Target, a DUF6883 domain-containing protein from Cyanobacteriota: MKIPEDAIIPDPKLTQYLLILKQRNDKSKYLAQGGFYLENWQDLKTAIQNFIKENEAKEDITDEYGTYYKVIGELEGVNYCKLLVVTIWLKRAIDSQFYFVTLKPYRE
Starting binder, a nanobody: QVQLVESGGGLVQVGGSLRLSCVVSGSGVDIDFIGWYRQAPGKRREMVADIIDEGEIRYAGSVKGRFTISRDNAKKTSYLQMNNVKPEDTGVYYCRLMDVDTYWGQGTQVTVSS

Backbone model:
């Protein structure tokens, strides 16, 4: 199955977390390899939306908040570089709406 | 490669406190999405608390206000502070890390006695 196209990616996940430089567990330097920065955060949102259209979702665990899904694949950068990532999504128990939870670099 | 080791379980009196630790080892993982689950005898494993990213914290309704989850990113360790424990808190407590794969520890027993 795939994450629905109407899935919600909250803007603060991009503007206040993923693209913000951190001392530890930083994701911004990895995303920068694909040309994603705070100033073009909307391009990252679009790239994630395209990523879930192109890749299958795998059901993970269920808890009282809902069911988690993982999407593993290549995120296409604005510079056409491919970034291997996992994105994690929650199908909420309360309304069955899909929400973006986080993105992690895929590490081998 | 990736290992999660819980510690700190044991016997605790009703109303008492206990602190659990989960040390994550292995290269290539972060603890941005780490949490605690528990399983009582004859029941399914249930979520207790987790931390997502920079500090989105969620608690099961049954433990809210009594338990506190935290983490130390430098030590790759999560803590579960259990206060005002009840008999219903008895069970095996598991650390869970949600990364590319989902990892579980082997668990630590908590037994609440009167």
């Amino acid at each position: 199955m795939k994450i629905p196209e109407d899935a919600i990616i909250p803007d603060p996940k991009l503007t206040q977390y993923l693209l913000i430089l951190k001392q530890r567990n930083d994701k911004s330097k990895y995303l920068a390899q694909g040309g994603f920065y705070l100033e073009n955060w909307q391009d990252l949102k679009t790239a994630i939306q395209n990523f879930i259209k192109e890749n299958e979702a795998k059901e993970d665990i269920t808890d009282e908040y809902g069911t988690y899904y993982k999407v593993i694949g290549e995120l296409e950068g604005v510079n056409y570089c491919k970034l291997l990532v996992v994105t994690i999504w929650l199908k909420r128990a309360i309304d069955s709406q899909f929400y973006f939870v986080t993105l992690k670099p895929y590490r081998e | 490669q990736v290992q999660l080791v819980e510690s700190g379980g044991g016997l605790v009196q009703v109303g008492g406190s206990l602190r659990l630790s989960c040390v994550v080892s292995g290269s290539g993982v972060d603890i941005d999405f780490i949490g605690w689950y528990r399983q009582a005898p004859g029941k399914r494993r249930e979520m207790v608390a987790d931390i997502i990213d920079e500090g989105e914290i969620r608690y099961a309704g049954s433990v809210k206000g009594r338990f506190t989850i935290s983490r130390d990113n430098a030590k790759k360790t999560s803590y579960l502070q259990m206060n005002n424990v009840k008999p219903e808190d008895t069970g095996v407590y598991y650390c869970r890390l949600m990364d590319v794969d989902t990892y579980w520890g082997q668990g630590t027993q908590v037994t609440v006695s009167s």

Residues are numbered sequentially along each chain as shown, so the nanobody numbers differ from those of antibody numbering schemes. Every structure here is computed, and every effect is a structure prediction model's judgment of the interface; nothing has been measured, and whether any of these designs binds is unknown.

The target site has three kinds of surface. Its helices offer Lys13, Tyr17 and Lys27, with Arg24 and Asn25 in a nearby loop and Lys104 on a strand, so this region is rich in positive charge. The central strands present Tyr68, Ile72, Val86, Ile88 and Val101, a largely nonpolar face with Lys70 among them. At another edge lie the acids Asp60, Asp63 and Glu64, close to Ile61 and Tyr65.

In the starting model, the binder's CDR1 and CDR2 bring several aspartates and glutamates to the basic region, while Arg58 of CDR2 reaches the acidic edge. Phe33 of CDR1 and Met98 and Val100 of CDR3 lie against the strands. Each mutant below carries one edit to the current lead, which at first is the starting binder.

## Arg58Thr in CDR2

Arg58 forms a salt bridge with the target's Asp63, packs against Tyr65 and hydrogen-bonds to Tyr68. The edit puts a short, uncharged side chain in its place.

What happens to binding with Arg58Thr is that it is predicted to go down. Thr58 still packs on Tyr65, but the links to Asp63 and Tyr68 are gone, and the binder's Arg96 and Met98 lose their packing on Ile61. The likely reason is that threonine has no positive charge to offer Asp63. The starting binder remains the current lead.

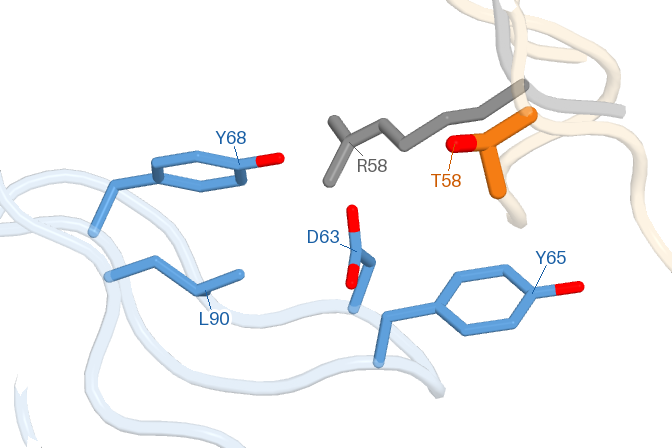
Arg58Thr, with the old side chain in gray, the new one in orange and the target's Asp63, Tyr65, Tyr68 and Leu90 in blue. These views use one predicted model apiece and draw its polar contacts as dashes; the text follows the consensus of the predictions, so the two can differ.

## Asp101Gly in CDR3

Asp101 sits near the end of CDR3, where it makes only marginal contact with the target's Lys70. The edit removes its side chain altogether.

Incorporating Asp101Gly is not expected to alter affinity appreciably. Gly101 forms a hydrogen bond to Lys70 through its backbone. Since the aspartate side chain was making little contact, there was probably little to lose. The mutant does not displace the current lead.

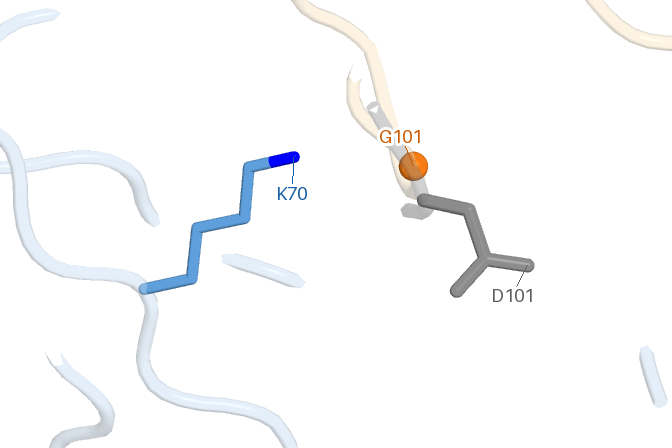
Asp101Gly beside the target's Lys70.

## Phe33Trp in CDR1

Phe33 rests against the target's Tyr68, Ile88 and Val101 on the strand face. The edit exchanges one aromatic side chain for a larger one.

Phe33Trp is predicted to weaken binding greatly. Trp33 keeps all three packing partners, so the loss does not come from missing contacts at this position. Elsewhere, the binder's Asp32 loses a hydrogen bond to Tyr17, and Asp99 no longer packs on Lys104. One inference is that the extra bulk of tryptophan disturbs its surroundings. The current lead is unchanged.

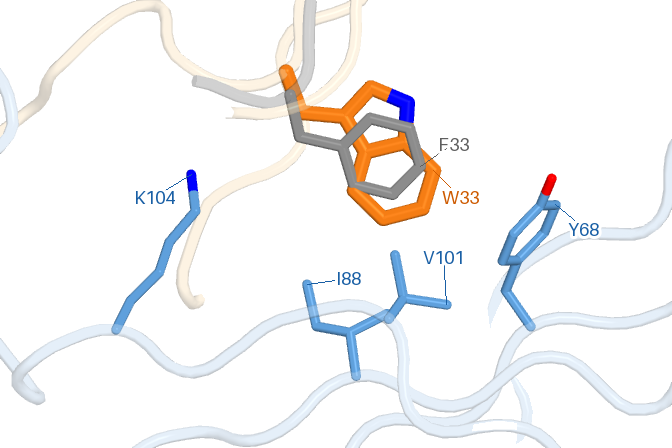
Phe33Trp with the target's Tyr68, Ile88, Val101 and Lys104.

## Glu54Asp in CDR2

Glu54 packs on the target's Tyr17 and forms a salt bridge with Lys22. The edit keeps the negative charge but shortens the side chain that carries it.

The Glu54Asp change seems to help, by prediction. Asp54 still packs on Tyr17 but now pairs with Lys13 instead of Lys22. The neighboring Asp53 gives up its own salt bridge with Lys13 and gains one with Lys104, along with packing on Thr102. Asp32, however, loses its links to Tyr17 and Lys27. The shorter acid may simply suit this exchange of charged partners better. This mutant becomes the current lead.

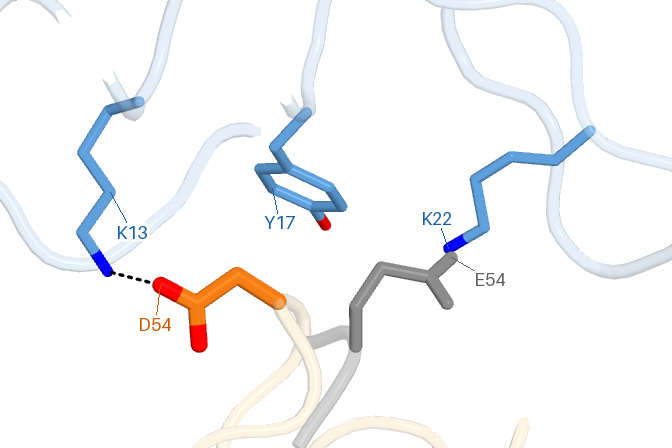
Glu54Asp with the target's Lys13, Tyr17 and Lys22.

## Val100Asp in CDR3

Val100 packs on the target's Val86 and Tyr106, and its backbone hydrogen-bonds to Lys70. The edit places a negative charge where there was a nonpolar side chain.

What happens to binding with Val100Asp is that it is predicted to go down sharply. Asp100 keeps its packing on Tyr106 but loses both the contact with Val86 and the backbone hydrogen bond to Lys70. A charged side chain is probably a poor match for the nonpolar surface around Val86. The Glu54Asp mutant stays the current lead.

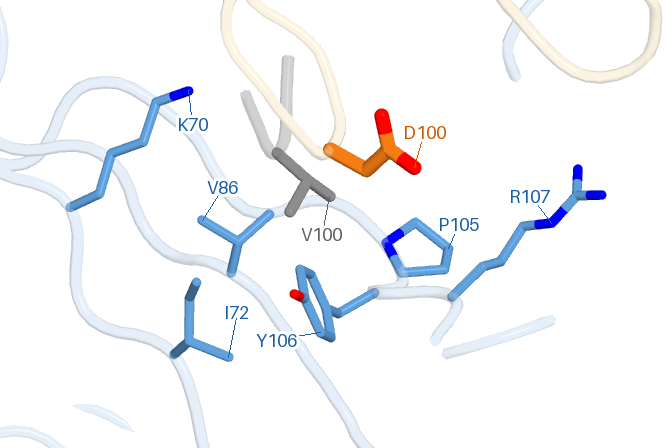
Val100Asp with the target's Lys70, Ile72, Val86, Pro105, Tyr106 and Arg107.

## Arg58Lys in CDR2

In the current lead, Arg58 packs on the target's Tyr65 and hydrogen-bonds to Tyr68, but its salt bridge with Asp63 is no longer present. The edit swaps one positively charged side chain for another.

Incorporating Arg58Lys is predicted to boost affinity. Lys58 keeps both contacts and adds a salt bridge with Asp63. Nearby, the backbone of the binder's Gly61 gains a hydrogen bond to Glu64, while Tyr37 moves its packing from Asp63 to Ile61. Lysine plausibly helps by pairing its charge with Asp63 while keeping the tyrosine contacts. The mutant, carrying Glu54Asp and Arg58Lys, is the new current lead.

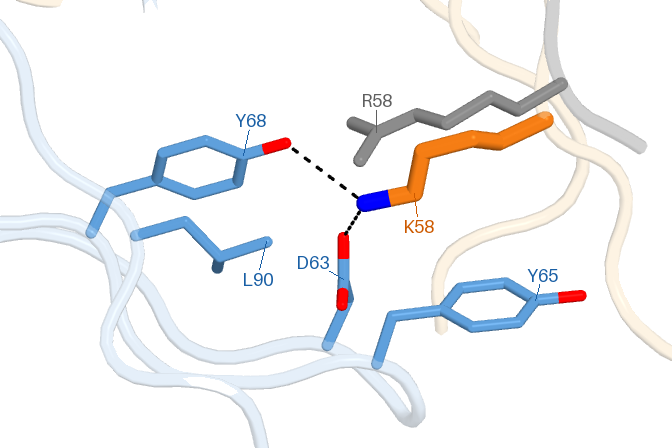
Arg58Lys with the target's Asp63, Tyr65, Tyr68 and Leu90.

## Asp53Tyr in CDR2

Asp53 is heavily engaged. It forms salt bridges with the target's Lys27 and Lys104, and it both packs on and hydrogen-bonds to Tyr17 and Thr102. The edit replaces this small acid with a large, uncharged aromatic.

Asp53Tyr is predicted to weaken binding severely. The model finds no dependable placement for the mutant, so there are no new contacts to interpret. Tyrosine cannot supply the negative charge that faced two lysines, which is the likeliest reason, though its size may also matter. The current lead stands.

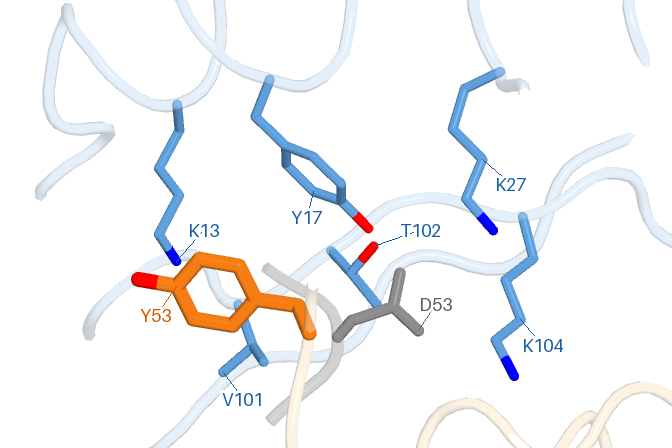
Asp53Tyr with the target's Lys13, Tyr17, Lys27, Val101, Thr102 and Lys104.

## Asp99Trp in CDR3

Asp99 forms a salt bridge with the target's Lys104 and packs against it, while its backbone hydrogen-bonds to Lys70. The edit trades the acid for the largest aromatic side chain.

The Asp99Trp change seems to hurt, and the predicted loss is large. Again the modelled complex is too uncertain for its contacts to be read. Tryptophan removes the charge that paired with Lys104 and adds considerable bulk; this single mutant cannot separate the two effects. The current lead is kept.

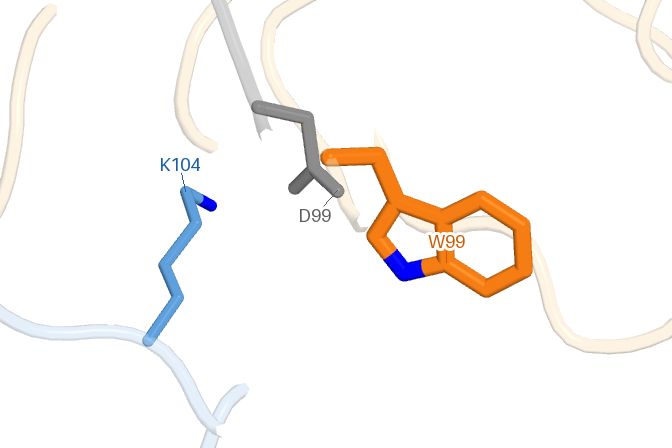
Asp99Trp beside the target's Lys104.

## Asp30Ala in CDR1

Asp30 packs on the target's Asn25 and forms a salt bridge with Lys104. The edit cuts the side chain back to a single methyl group.

What happens to binding with Asp30Ala is that it is predicted to stay about where it was. Ala30 has no lasting contact with the target. Phe33 gains packing on Thr102, and Asp53 gains a hydrogen bond to Asn25 but loses its backbone hydrogen bond to Tyr17. Lys104 still has other acidic residues of the binder nearby, which may be why one can be spared. The current lead does not change.

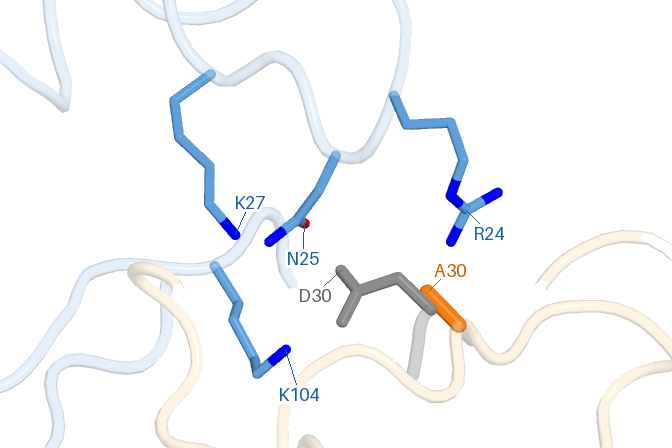
Asp30Ala with the target's Arg24, Asn25, Lys27 and Lys104.

## Met98Arg in CDR3

Met98 packs on the target's Ile61, Tyr68 and Lys70. The edit replaces a flexible nonpolar side chain with a long, positively charged one.

Incorporating Met98Arg is predicted to reduce affinity greatly. Arg98 gains a salt bridge with Asp60 and still packs on Ile61 and Tyr68, yet the whole binder shifts on the target, and Phe33 loses its packing on Tyr68 and Ile88. A plausible reading is that a charged side chain fits poorly in this mostly nonpolar part of the interface, and that one new salt bridge does not make up for it. The current lead is retained.

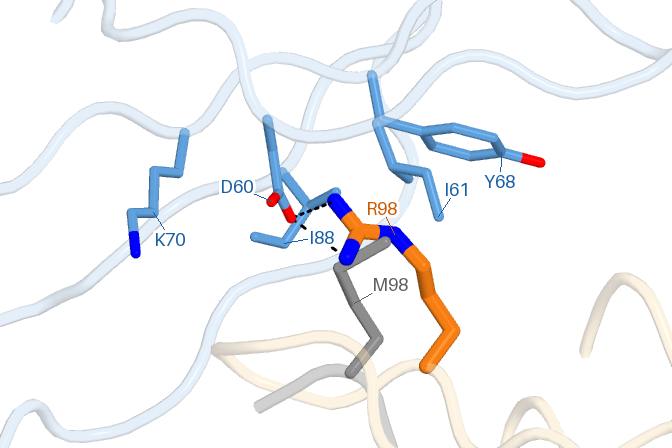
Met98Arg with the target's Asp60, Ile61, Tyr68, Lys70 and Ile88.

## Phe33Ile in CDR1

Phe33, seen earlier with tryptophan in its place, still packs on the target's Tyr68, Ile88 and Val101. This edit goes the other way in size, to a smaller side chain without a ring.

Phe33Ile is predicted to weaken binding. Ile33 loses all three partners and packs on Thr102 instead. Asp32 gains salt bridges with Lys27 and Lys104, while Asp53 loses its own with Lys104. Isoleucine is nonpolar too, so the smaller size and missing ring are the likelier problem. The current lead remains in place.

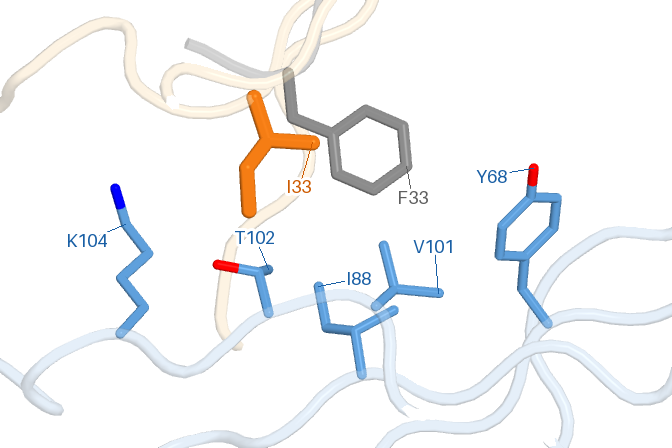
Phe33Ile with the target's Tyr68, Ile88, Val101, Thr102 and Lys104.

## Asp32Tyr in CDR1

Asp32 packs on the target's Asn25 and hydrogen-bonds to it, in the neighborhood of Arg24, Lys27 and Lys104. The edit substitutes a bulky, uncharged aromatic.

The Asp32Tyr change seems to hurt badly, according to the prediction. No trustworthy arrangement of the two chains emerges, so the fate of individual contacts is unknown. Losing a negative charge beside so many positive ones is a reasonable explanation. The current lead holds.

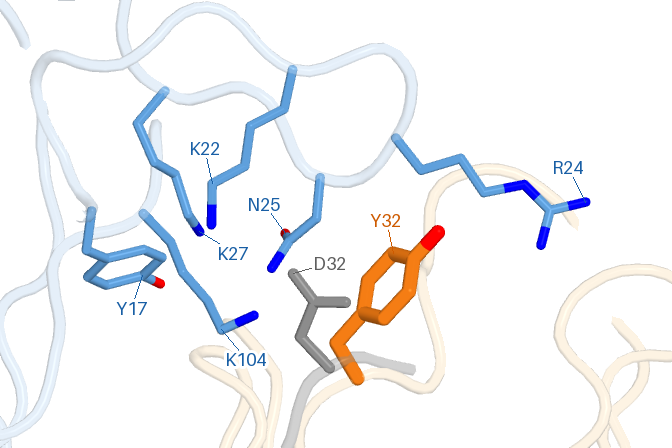
Asp32Tyr with the target's Tyr17, Lys22, Arg24, Asn25, Lys27 and Lys104.

## Asp32Pro in CDR1

The same aspartate, with the same contacts to the target's Asn25, is now exchanged for proline, which is uncharged, much less bulky than tyrosine and conformationally restricted.

What happens to binding with Asp32Pro is that it, too, is predicted to go down steeply. The model is again unsure how the chains fit together. Tyrosine and proline differ greatly in shape but share the absence of a negative charge, which supports charge as the common cause, although proline may also alter the loop. The current lead is unaffected.

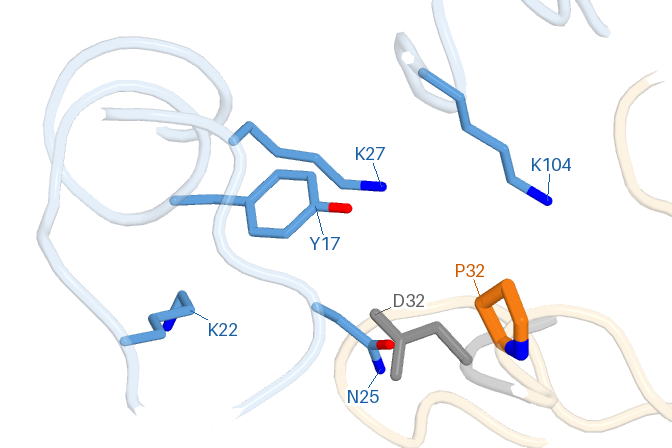
Asp32Pro with the target's Tyr17, Lys22, Asn25, Lys27 and Lys104.

## Asp101Glu in CDR3

Asp101, where glycine was tried earlier, now hydrogen-bonds to the target's Lys70 through its backbone. The edit retains the acid and lengthens its side chain.

Incorporating Asp101Glu is predicted to boost affinity. The backbone hydrogen bond to Lys70 persists, Phe33 gains packing on Thr102, and Asp32 loses its hydrogen bond to Asn25. No new contact from the glutamate side chain appears, so the contacts do not really explain the gain. The mutant becomes the current lead, now with Glu54Asp, Arg58Lys and Asp101Glu.

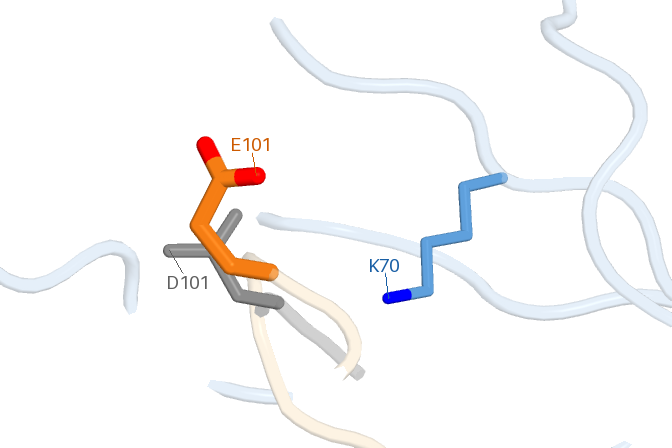
Asp101Glu beside the target's Lys70.

## Val100Asp in CDR3, in the newer lead

The earlier edit at Val100 is repeated in a changed background. As before, the valine packs on the target's Val86 and Tyr106, with its backbone hydrogen-bonded to Lys70.

Val100Asp is predicted to weaken binding here as well, though less drastically than before. Asp100 again keeps Tyr106 and loses both Val86 and the backbone hydrogen bond. Asp32 also loses a salt bridge with Arg24. The same inference applies: a charge is ill suited to this nonpolar contact. The current lead stays.

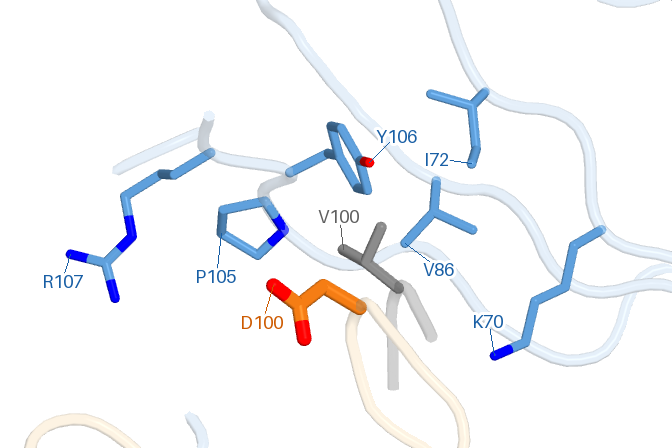
Val100Asp in the newer lead, with the target's Lys70, Ile72, Val86, Pro105, Tyr106 and Arg107.

## Ile31Phe in CDR1

Ile31 lies between two aspartates of CDR1 and has no lasting contact with the target. The edit introduces a larger, aromatic side chain.

The Ile31Phe change seems to hurt, in the model's estimate. Phe31 only grazes Asn25. Around it, Asp30 gains a salt bridge with Lys27, but Phe33 loses its packing on Thr102 and Asp53 its backbone hydrogen bond to Asn25. These mixed changes leave the cause open. The current lead persists.

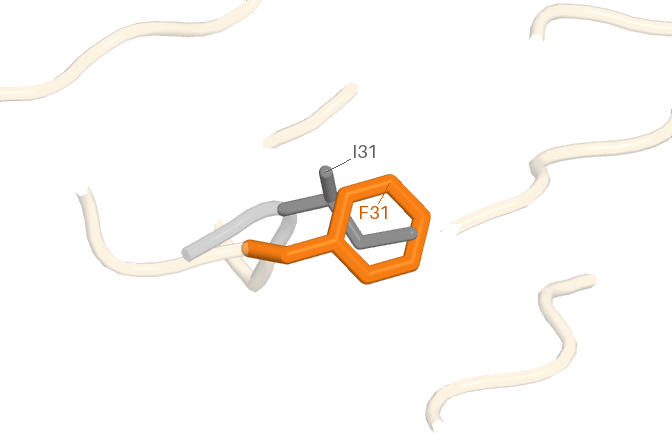
Ile31Phe, with no target residue close enough to be drawn.

## Lys58Arg in CDR2

Lys58 forms a salt bridge with the target's Asp63, packs on Tyr65 and hydrogen-bonds to Tyr68. This edit restores the arginine of the starting binder while leaving the rest of the current lead intact.

What happens to binding with Lys58Arg is that it is predicted to go down. Arg58 keeps only the hydrogen bond to Tyr68. Both side chains are positively charged, so charge alone cannot explain the difference; lysine seems better able to hold Asp63 and Tyr65 together in this setting. The current lead keeps its lysine.

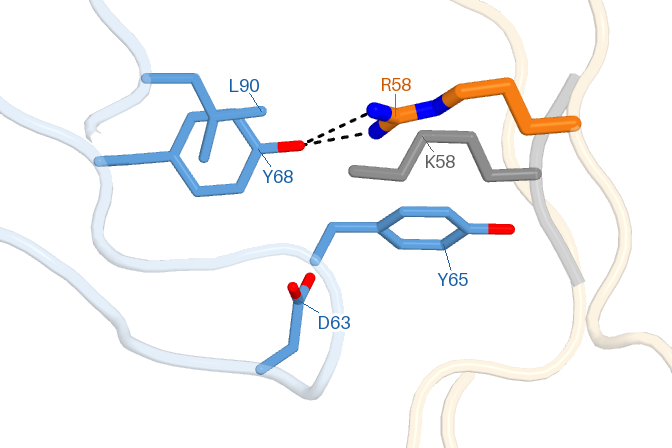
Lys58Arg with the target's Asp63, Tyr65, Tyr68 and Leu90.

## Arg96Lys in CDR3

Arg96, at the start of CDR3, has only a glancing contact with the target's Ile61. The edit keeps the positive charge on a different side chain.

Incorporating Arg96Lys is predicted to reduce affinity. Lys96 actually packs more firmly on Ile61, so its own contact does not account for the result. Farther away, Asp32 loses its salt bridge with Arg24 and Phe33 its packing on Thr102, but how the edit would cause this is unclear. The current lead remains.

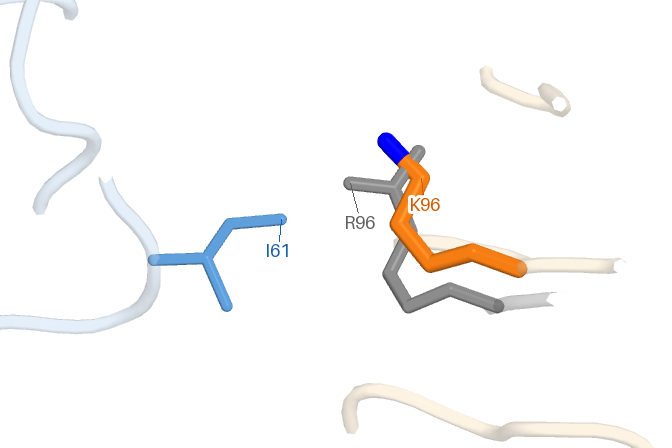
Arg96Lys beside the target's Ile61.

## Asp54Trp in CDR2

Asp54, introduced earlier in place of glutamate, forms a salt bridge with the target's Lys13 and packs on Tyr17. The edit replaces it with a large, uncharged aromatic.

Asp54Trp is predicted to weaken binding drastically. The mutant has no reliably modelled interface to examine. The probable reason is the loss of the negative charge opposite Lys13, with added bulk as a possible contributor. The current lead is not replaced.

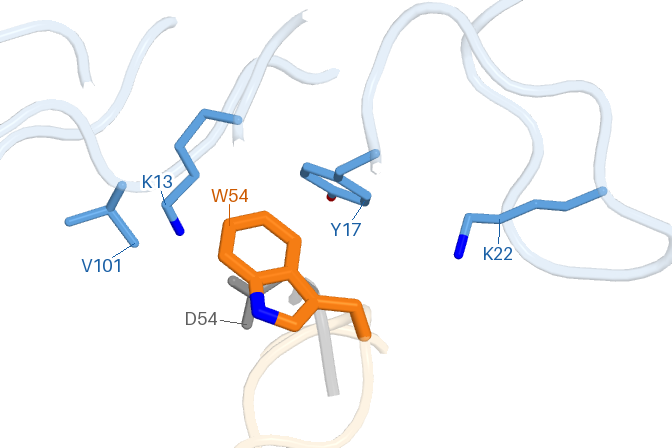
Asp54Trp, laid onto the earlier design's pose, with the target's Lys13, Tyr17, Lys22 and Val101.

## The final design

The best design carries Glu54Asp, Arg58Lys and Asp101Glu, and is predicted to bind far better than the starting binder.

Final binder: QVQLVESGGGLVQVGGSLRLSCVVSGSGVDIDFIGWYRQAPGKRREMVADIIDDGEIKYAGSVKGRFTISRDNAKKTSYLQMNNVKPEDTGVYYCRLMDVETYWGQGTQVTVSS

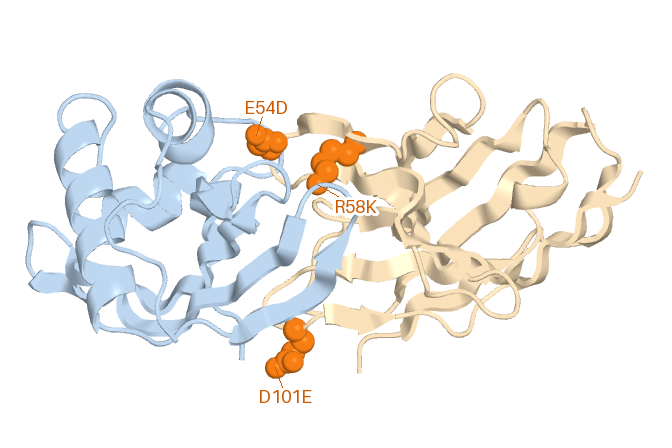
The whole final complex, with the target in pale blue, the binder in pale orange and the side chains that differ from the start as orange spheres.

## What this target wants from a binder

The predictions favor a binder that matches each region of the site in kind. Toward the basic region, they favor small acids: aspartate at 53 for Lys27 and Lys104, at 54 for Lys13, at 32 near Arg24 and Asn25, and at 99 near Lys104 and Arg107. Every replacement tried at these positions that removes the charge is predicted to be very costly, although most also add bulk. At 54, aspartate is favored over glutamate. Position 30 is more forgiving, since alanine costs little there.

Against the strands, the predictions favor nonpolar side chains. Phenylalanine suits position 33 better than either the larger tryptophan or the smaller isoleucine. Methionine at 98 and valine at 100 are favored over the charged residues tried in their place, even where a new salt bridge forms.

At the acidic edge, position 58 calls for a positive charge near Asp63, with lysine favored over arginine and threonine a poor substitute. At 101, glutamate is favored, glycine and aspartate come out about equal, and the contacts do not say why. Isoleucine at 31 and arginine at 96 are best left alone, for reasons equally unclear. Above all, the predictions advise against placing large aromatics where an acid faces the target's lysines, or charges where the binder meets its nonpolar strands.